The binder, an antibody Fv, covered a surface of the IclR-ED domain-containing protein of Agrobacterium rosae where hydrophobic side chains from strands and helices lay beside acidic helices and charged loops. All structures and binding effects described here were computed rather than measured, and may be mistaken.

Target sequence: MWSTGLPSRSTGPAIIHQVKAFYIRTEGNHLCVVRSRVNRNHSCFVDVGVSVSLSHGGSAASVLQAYSEPDNPLFQDVRENGYSITRGERLRHYASISIPLFDADRTFLGALTISALSVDATNEDFFGFADLLLERFNDPGLRRGLSSGFQD

Starting Fv: VH: QVQLVQSGAEVKETGESLNISCKVSGNIFSFLFYSWVRQMPGNGLEWMGRIYPLDSEINYRPSFQGHVTISADKSTSTAYLQWRSLKASDTAMYYCARAFPAVPTPGRSTFSLNIWGQGTMVTVSS VL: EIVMTQSPLTLPVTPGAPASISCRSSQSLLHSNGYNFLDWYLQKPGQSPQLLIYLASYRASGVPDRFSGSGSGTDFTLKISRVEAEDVGVYYCMQSLSGQDFGQGTRLEIK

A model of the two together, with the target as the first chain:
């Protein structure tokens, strides 16, 4: 189960509170499977086990559609970038980055999402958060190289 | 948006070492493939190799294996191309480029190079 | 290593006319997943290469719809329906099924 990927600092720059979650697609919805613990002051986030329509938007919805509908041109930019960042689409003052996770066989698993207050985190911050979170995973399926199925 | 910014032009002598860099910004670094492509003066493009920074998986074109080293530093989002001993024939423009995952199929994605650095001109005099 | 052969090597075109560039591979580029691992790139004078077409027929974002790719297996074609002055440069095909290999390039010139 998730823990926060970044330690809080008591004596430095402002603390950036993050909510990490993993979503899967269920028909026209996305389902939160795992979520990091949230501060009571940020209790507006969707709980584990709650399913929300993909039509509500957001970075997780974009990634789930991009990688479960590989020929859909509406999500070509997401596939070409390998991530989605959205601000205020699902939750008014929040922003999030989502990336696709694949198992060792490159089968799409779902969307890994990091959310924070929009004013607290730049796009560059989100890229850093995502890279650090991925480096902490010890699951071989989350370290997808193209060596599976390629000659090289 | 996404940018690959390469280190500046280099003028070197045969036998010297060299390390050129490709700094990635506006993108997740460790989760995508980065390639190096050579273009000798007046010639076409030649793929040299690629790296997957998350686990440091490197694939070289056989003709470059042993002559160059490809590496990456995840903490600075930077890919590198290195020579221990330059030859006059290493005079060329060198590009870094990012591959994108176009087709989410089991055990396979594409190596289509959708974002390119500005190039680093390397001139090696004898 | 897959040999990629382009023709013609130089293609003079009248502005507004169509253009067609051929690329042939020494081995089939069709993967069992149904996709052909063939890209097209353009290098304009003094610039870095840019991706035009991936997986034989998919246009990259921002590429005008006058560019189209077709073909399968070992024979591929890039077409430009109406050549514009900004299309001048060298066009390369590239396979990415087994390693990566570029064609020798086709220089498109405006006459």
């Amino acid at each position: 189960m998730w823990s926060t990927g970044l330690p809080s600092r008591s004596t430095g720059p402002a603390i950036i509170h993050q909510v990490k979650a993993f979503y899967i697609r269920t028909e026209g919805n996305h389902l939160c499977v795992v979520r990091s613990r949230v501060n009571r002051n940020h209790s507006c986030f969707v709980d584990v086990g709650v399913s929300v329509s993909l039509s509500h938007g957001g970075s997780a919805a974009s990634v789930l559609q991009a990688y479960s509908e590989p020929d859909n041109p509406l999500f070509q930019d997401v596939r070409e970038n390998g991530y989605s960042i959205t601000r205020g689409e699902r939750l008014r003052h929040y922003a999030s980055i989502s990336i696709p996770l694949f198992d060792a066989d490159r089968t799409f698993l779902g969307a890994l999402t990091i959310s924070a207050l929009s004013v607290d985190a730049t796009n560059e911050d989100f890229f850093g958060f995502a890279d650090l979170l991925l480096e902490r995973f010890n699951d071989p399926g989350l370290r997808r190289g193209l060596s599976s199925g390629f000659q090289d | 948006q996404v940018q690959l910014v390469q280190s500046g032009a280099e003028v070197k002598e045969t036998g010297e070492s060299l390390n050129i860099s490709c700094k990635v910004s506006g993108n997740i670094f460790s989760f995508l493939f980065y390639s190096w492509v050579r273009q000798m003066p007046g010639n076409g493009l030649e793929w040299m190799g690629r790296i997957y920074p998350l686990d440091s998986e490197i694939n070289y074109r056989p003709s470059f294996q042993g002559h160059v080293t490809i590496s990456a530093d995840k903490s600075t989002s930077t890919a590198y191309l290195q020579w221990r001993s330059l030859k006059a024939s290493d005079t060329a423009m060198y590009y870094c480029a990012r591959a994108f995952p176009a087709v989410p199929t089991p055990g396979r994605s594409t190596f289509s190079l959708n974002i390119w650095g500005q190039g680093t001109m390397v001139t090696v005099s004898s | 290593e897959i040999v990629m052969t382009q023709s013609p090597l130089t293609l003079p075109v009248t502005p507004g006319a169509p253009a067609s560039i051929s690329c042939r591979s020494s081995q089939s580029l069709l993967h069992s997943n149904g996709y052909n691992f063939l890209d097209w790139y353009l290098q304009k004078p003094g610039q870095s290469p840019q991706l035009l077409i991936y997986l034989a027929s998919y246009r990259a974002s921002g590429v005008p719809d006058r560019f189209s790719g077709s073909g399968s297996g070992t024979d591929f074609t890039l077409k430009i329906s109406r050549v514009e002055a900004e299309d001048v440069g060298v066009y390369y095909c590239m396979q990415s099924l087994s390693g990566q290999d570029f064609g020798q390039g086709t220089r498109l010139e405006i006459k």

Binder residues are marked HC (heavy chain) or LC (light chain), and unmarked residues belong to the target. Numbering is sequential along each chain.

Initially, HC Ile28 and HC Phe31 lay against a hydrophobic patch that included Tyr83, Ile99 and Leu134. CDR-H3 reached Tyr67, Glu80 and Arg106, while CDR-L2 formed hydrogen bonds with Asp71, Gln76, Asp77 and Glu80. Each candidate was made from, and compared with, the best design so far, termed the parent sequence.

## Candidate 1: HC S109Q

HC S109Q, in CDR-H3, gave a predicted gain and was carried forward. Serine had rested against Arg106 and hydrogen-bonded to it, whereas the longer glutamine only grazed Arg106 and Phe102. The HC Pro101 backbone acquired a hydrogen bond to Tyr67, while HC Lys74 left Glu135 and HC Pro104 left Pro70. Glutamine's own contacts did not explain the gain, which may have reflected a resettling of the loop.

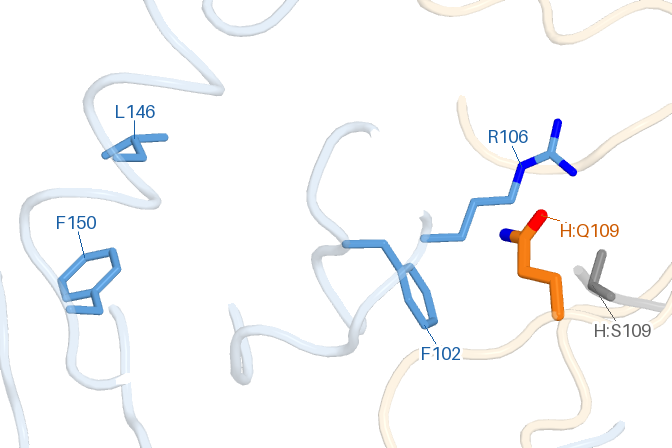
HC S109Q near Phe102, Arg106, Leu146 and Phe150, with the old side chain gray, the new one orange and target residues blue. Each close-up shows one of several predicted models, with close polar atoms joined by dashes; the text counts only contacts that most of the models share.

## Candidate 2: LC L97Y

Predicted binding was essentially unchanged by LC L97Y, and the parent sequence stayed. Neither leucine nor the larger tyrosine held a lasting target contact from this CDR-L3 position.

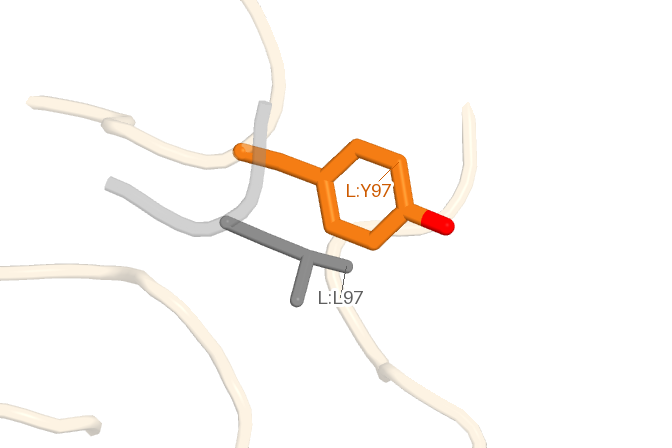
LC L97Y, with no target residue near enough to draw.

## Candidate 3: HC F33Y

The CDR-H1 mutation HC F33Y was predicted to be neutral and was not kept. Phenylalanine had brushed Arg106, and tyrosine found no steady partner for its added hydroxyl. The bond from the HC Pro101 backbone to Tyr67 also disappeared, suggesting that it mattered little.

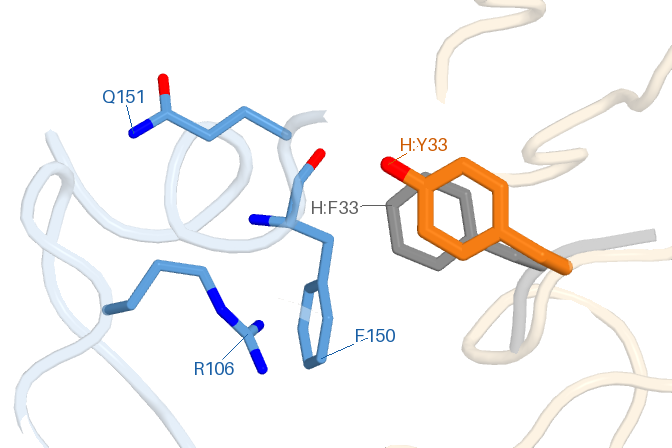
HC F33Y beside Arg106, Phe150 and Gln151.

## Candidate 4: HC P101I

A predicted gain followed HC P101I, in CDR-H3, which joined the parent sequence. Proline had lain against Gly82 and Phe102, with its backbone bonded to Tyr67. Isoleucine instead nestled against both Tyr67 and Phe102. Nearby, HC Pro104 gained contact with Phe102 and Phe108, and HC Lys74 returned to Glu135. A branched aliphatic side chain probably suited this aromatic cluster, although releasing proline's backbone constraint may also have helped.

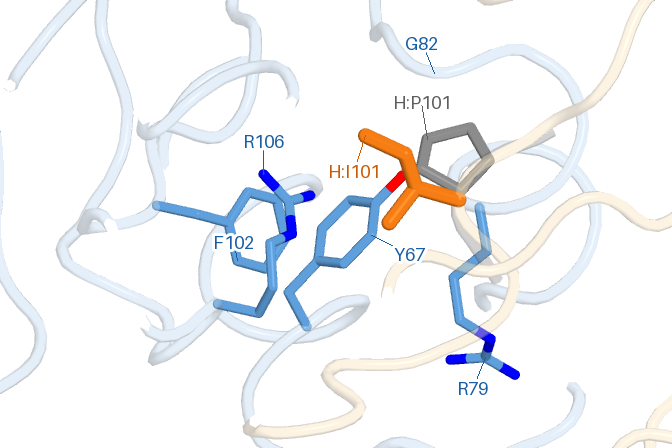
HC P101I among Tyr67, Arg79, Gly82, Phe102 and Arg106.

## Candidate 5: HC F100K

HC F100K, at the adjacent CDR-H3 position, caused a large predicted loss and was discarded. Lysine kept phenylalanine's contact with Glu80 and added a hydrogen bond to the Arg79 backbone. However, the binder shifted, separating HC Ile28 from Tyr83, HC Ile101 from Tyr67, and HC Arg98 from the Glu80 backbone. The aromatic ring may have seated the interface in a way that a flexible cation could not, even beside an acidic residue.

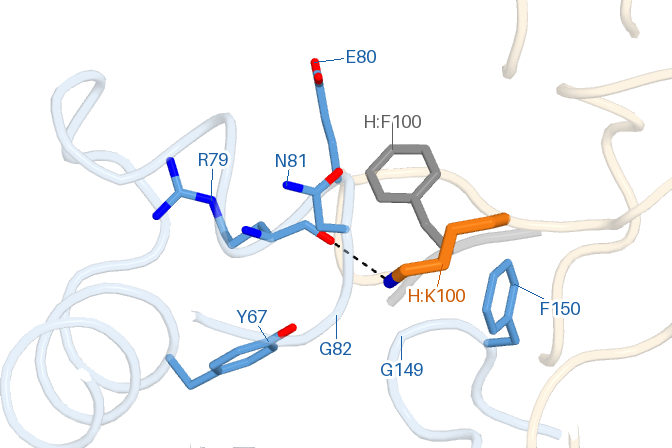
HC F100K with surrounding residues including Tyr67, Arg79, Glu80 and Asn81.

## Candidate 6: HC N114D

The predicted loss was large for HC N114D, which was dropped. Asparagine, near the end of CDR-H3, had hydrogen-bonded to the Glu80 backbone, and the aspartate variant could not be placed reliably on the target. Aspartate lacks the amide hydrogen-bond donor and would bring negative charge near Glu80, either of which could have been responsible.

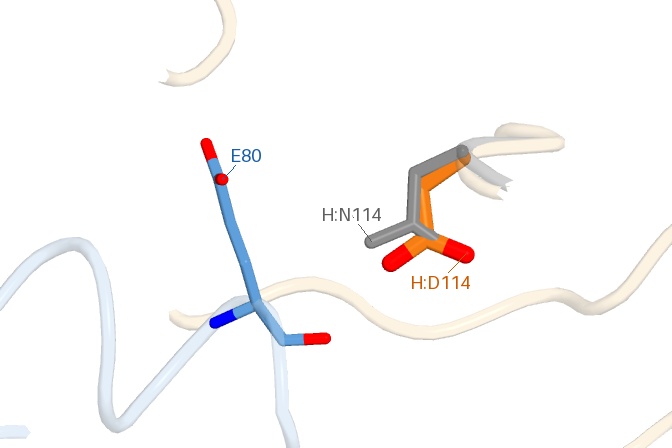
HC N114D near Glu80, with the variant superimposed on the parent's pose.

## Candidate 7: LC Q100Y

LC Q100Y made no appreciable difference to predicted binding and was not retained. Neither residue engaged the target steadily from CDR-L3. Elsewhere, HC Arg98 met Asn81 and LC Tyr35 bonded to Asp71, while HC Lys74 lost Glu135 and HC Ile101 lost Tyr67. These changes may have offset one another.

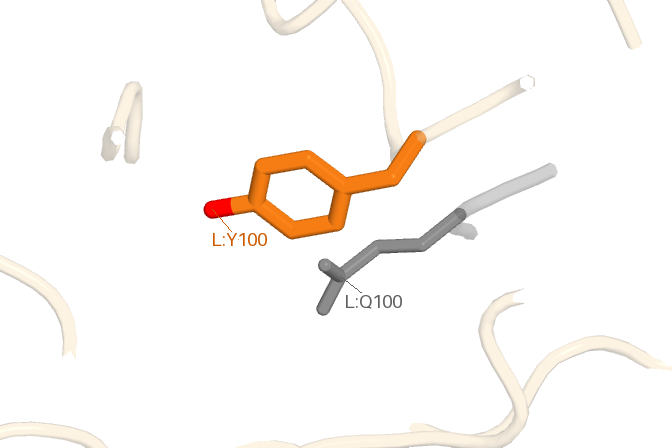
LC Q100Y, with no target residue within drawing range.

## Candidate 8: LC Y58R

With LC Y58R, in CDR-L2, came a predicted gain and a new parent sequence. Tyrosine's hydrogen bond to Asp71 gave way to a salt bridge, and arginine also bonded to the Pro70 backbone and lay along Gln76. In addition, LC Tyr35 bonded to Asp71, and LC Tyr54 settled against Glu80 with a hydrogen bond. A long cation with several donors apparently suited this acidic region well enough to outweigh the like charge of nearby Arg79.

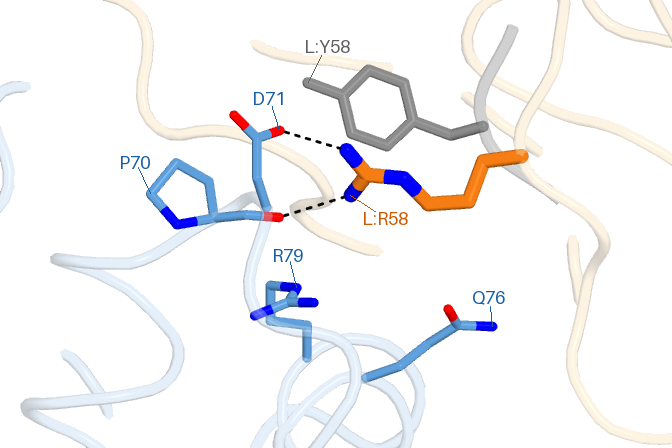
LC Y58R with Pro70, Asp71, Gln76 and Arg79.

## Candidate 9: LC L97Y

Tried again on the parent sequence that now included HC P101I and LC Y58R, LC L97Y produced a predicted loss and was set aside. As before, neither side chain made a persistent target contact, so the contacts did not explain why a previously neutral mutation became unfavorable.

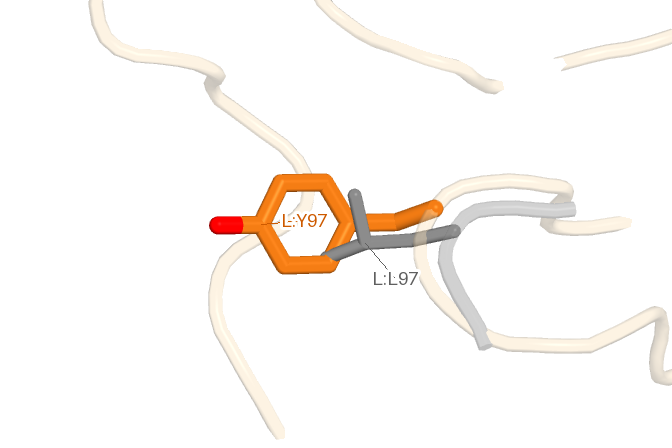
LC L97Y in the later background, with no target residue close enough to show.

## Candidate 10: HC Y52F

HC Y52F, in CDR-H2, was rejected after a large predicted loss. Neither ring contacted the target consistently. With the hydroxyl removed, HC Phe31 exchanged Ile99 for Phe102, and LC Tyr54 lost its hold on Glu80. The hydroxyl may have supported the binder's own loop structure, but the size of the loss had no clear explanation.

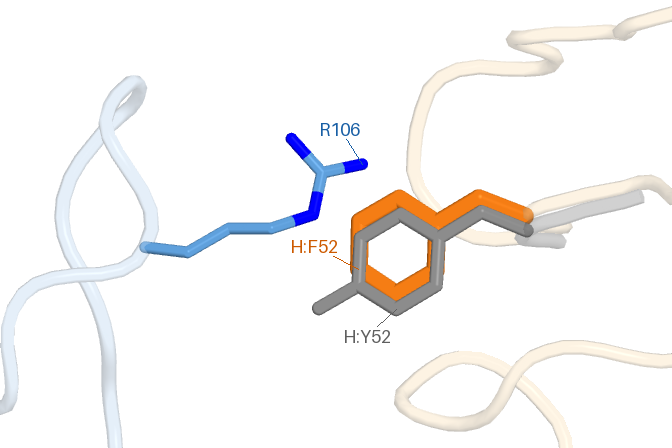
HC Y52F near Arg106.

## Candidate 11: HC P106D

A large predicted loss also ruled out HC P106D, in CDR-H3. Proline had lightly touched Asp105, Arg106 and Thr107, and aspartate kept only faint contact with Asp105 and Arg106. HC Pro104 came away from Tyr67 and Phe102, and HC Phe31 from Ile99. Proline's rigidity probably helped to present the loop to the aromatic cluster, and a carboxylate near Asp105 may have added repulsion.

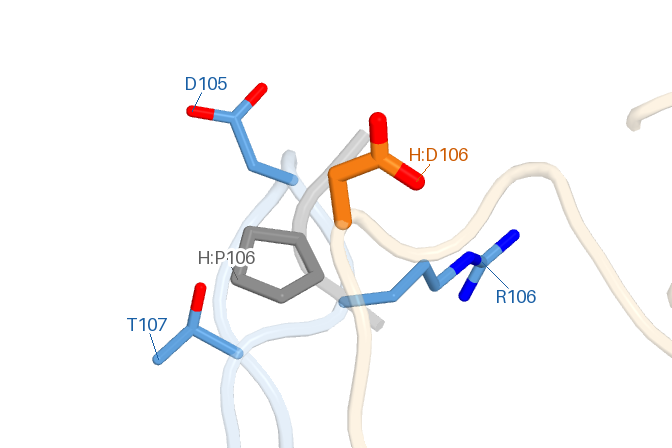
HC P106D alongside Asp105, Arg106 and Thr107.

## Candidate 12: HC G107V

At the next CDR-H3 position, HC G107V led to a predicted loss and was not adopted. Glycine had formed a backbone-to-backbone hydrogen bond with Asp105, which valine merely skimmed. A new backbone bond between HC Thr105 and Arg106 evidently did not compensate. The original pairing may have required a conformation accessible to glycine but strained for β-branched valine.

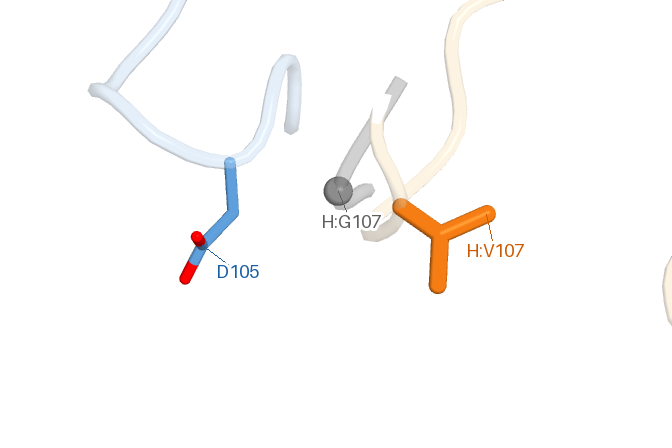
HC G107V next to Asp105.

## Candidate 13: HC I28P

Predicted binding stayed about level with HC I28P, in CDR-H1, so the parent sequence was retained. Proline preserved isoleucine's contacts with Tyr83, Ile97, Ile99 and Phe127, though not Ala130. HC Phe31 traded Leu134 for Leu112, HC Leu32 reached Gly82, and the HC Leu54 backbone lost its bond to Asn138. The patch seemed to tolerate a smaller side chain that remained nonpolar.

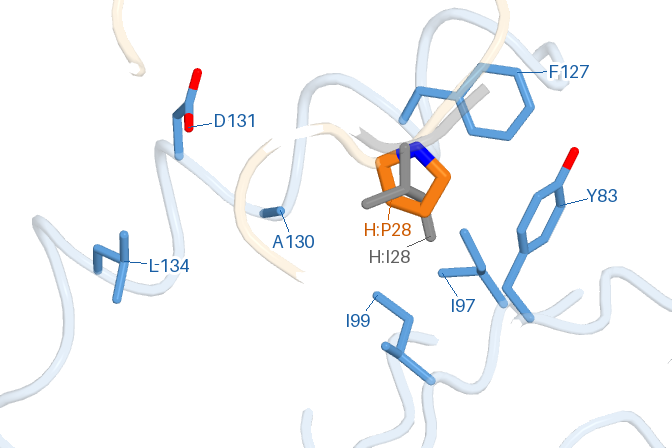
HC I28P facing residues including Tyr83, Ile97, Ile99, Phe127 and Ala130.

## Candidate 14: LC A60T

LC A60T incurred a large predicted loss and was discarded. Alanine, in CDR-L2, had made only glancing contact with Gln76 and Glu80, and no dependable binding arrangement emerged for the threonine variant. The bulkier, branched side chain may have crowded the loop and disturbed its hydrogen-bonding neighbors.

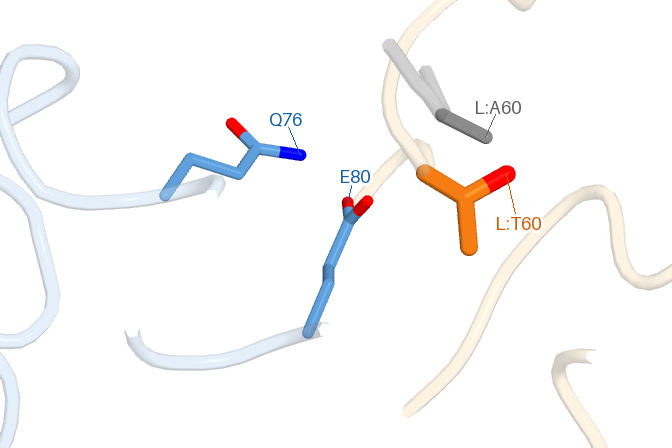
LC A60T near Gln76 and Glu80.

## Candidate 15: LC R59K

For LC R59K, also in CDR-L2, the result was a large predicted loss, and the parent sequence stood. Lysine preserved both the positive charge and the backbone hydrogen bond to Gln76. However, LC Tyr54 left Glu80 and bonded to Gln76 instead. Arginine may therefore have acted indirectly, by organizing the surrounding light-chain surface.

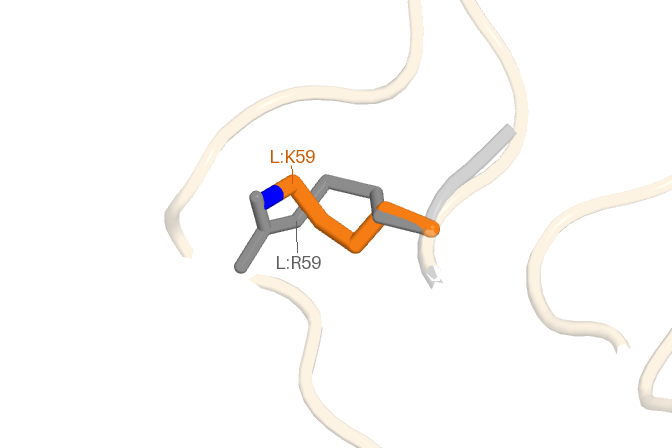
LC R59K, with no target residue close enough to be included.

## Final design and target preferences

The best design was candidate 8, which combined HC P101I/S109Q with LC Y58R. It showed a large predicted gain over the starting Fv, and its interface was modelled with moderate confidence.

Final Fv: VH: QVQLVQSGAEVKETGESLNISCKVSGNIFSFLFYSWVRQMPGNGLEWMGRIYPLDSEINYRPSFQGHVTISADKSTSTAYLQWRSLKASDTAMYYCARAFIAVPTPGRQTFSLNIWGQGTMVTVSS VL: EIVMTQSPLTLPVTPGAPASISCRSSQSLLHSNGYNFLDWYLQKPGQSPQLLIYLASRRASGVPDRFSGSGSGTDFTLKISRVEAEDVGVYYCMQSLSGQDFGQGTRLEIK

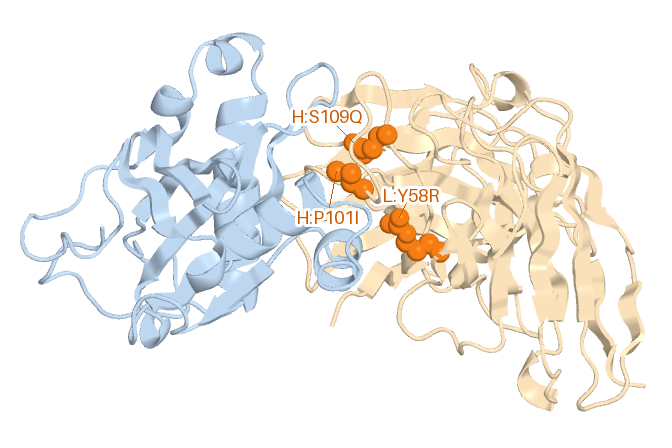
The final complex, with the target pale blue, the binder pale orange and side chains that differ from the start as orange spheres.

The predictions favored nonpolar side chains over the target's hydrophobic patches. HC Ile28, where proline served about equally, and HC Phe31 covered the region around Ile99. HC Ile101 and HC Pro104 met the aromatic cluster of Tyr67, Phe102 and Phe108. Glutamine was preferred to serine at HC position 109, despite little direct contact.

Along the acidic stretch from Asp71 to Glu80, the predictions favored well-placed hydrogen-bond donors: LC Arg58 at Asp71, LC Tyr54 and LC Ser61 at Glu80, and HC Arg98 and HC Asn114 at the Glu80 backbone. They disfavored aspartate in place of HC Asn114, but also lysine in place of HC Phe100, so added positive charge alone was insufficient.

Finally, the predictions favored preserving HC Tyr52, HC Pro106, HC Gly107, LC Arg59 and LC Ala60, which probably shaped the binding loops. Even where a side chain scarcely reached the target, a conservative mutation could carry a large predicted loss.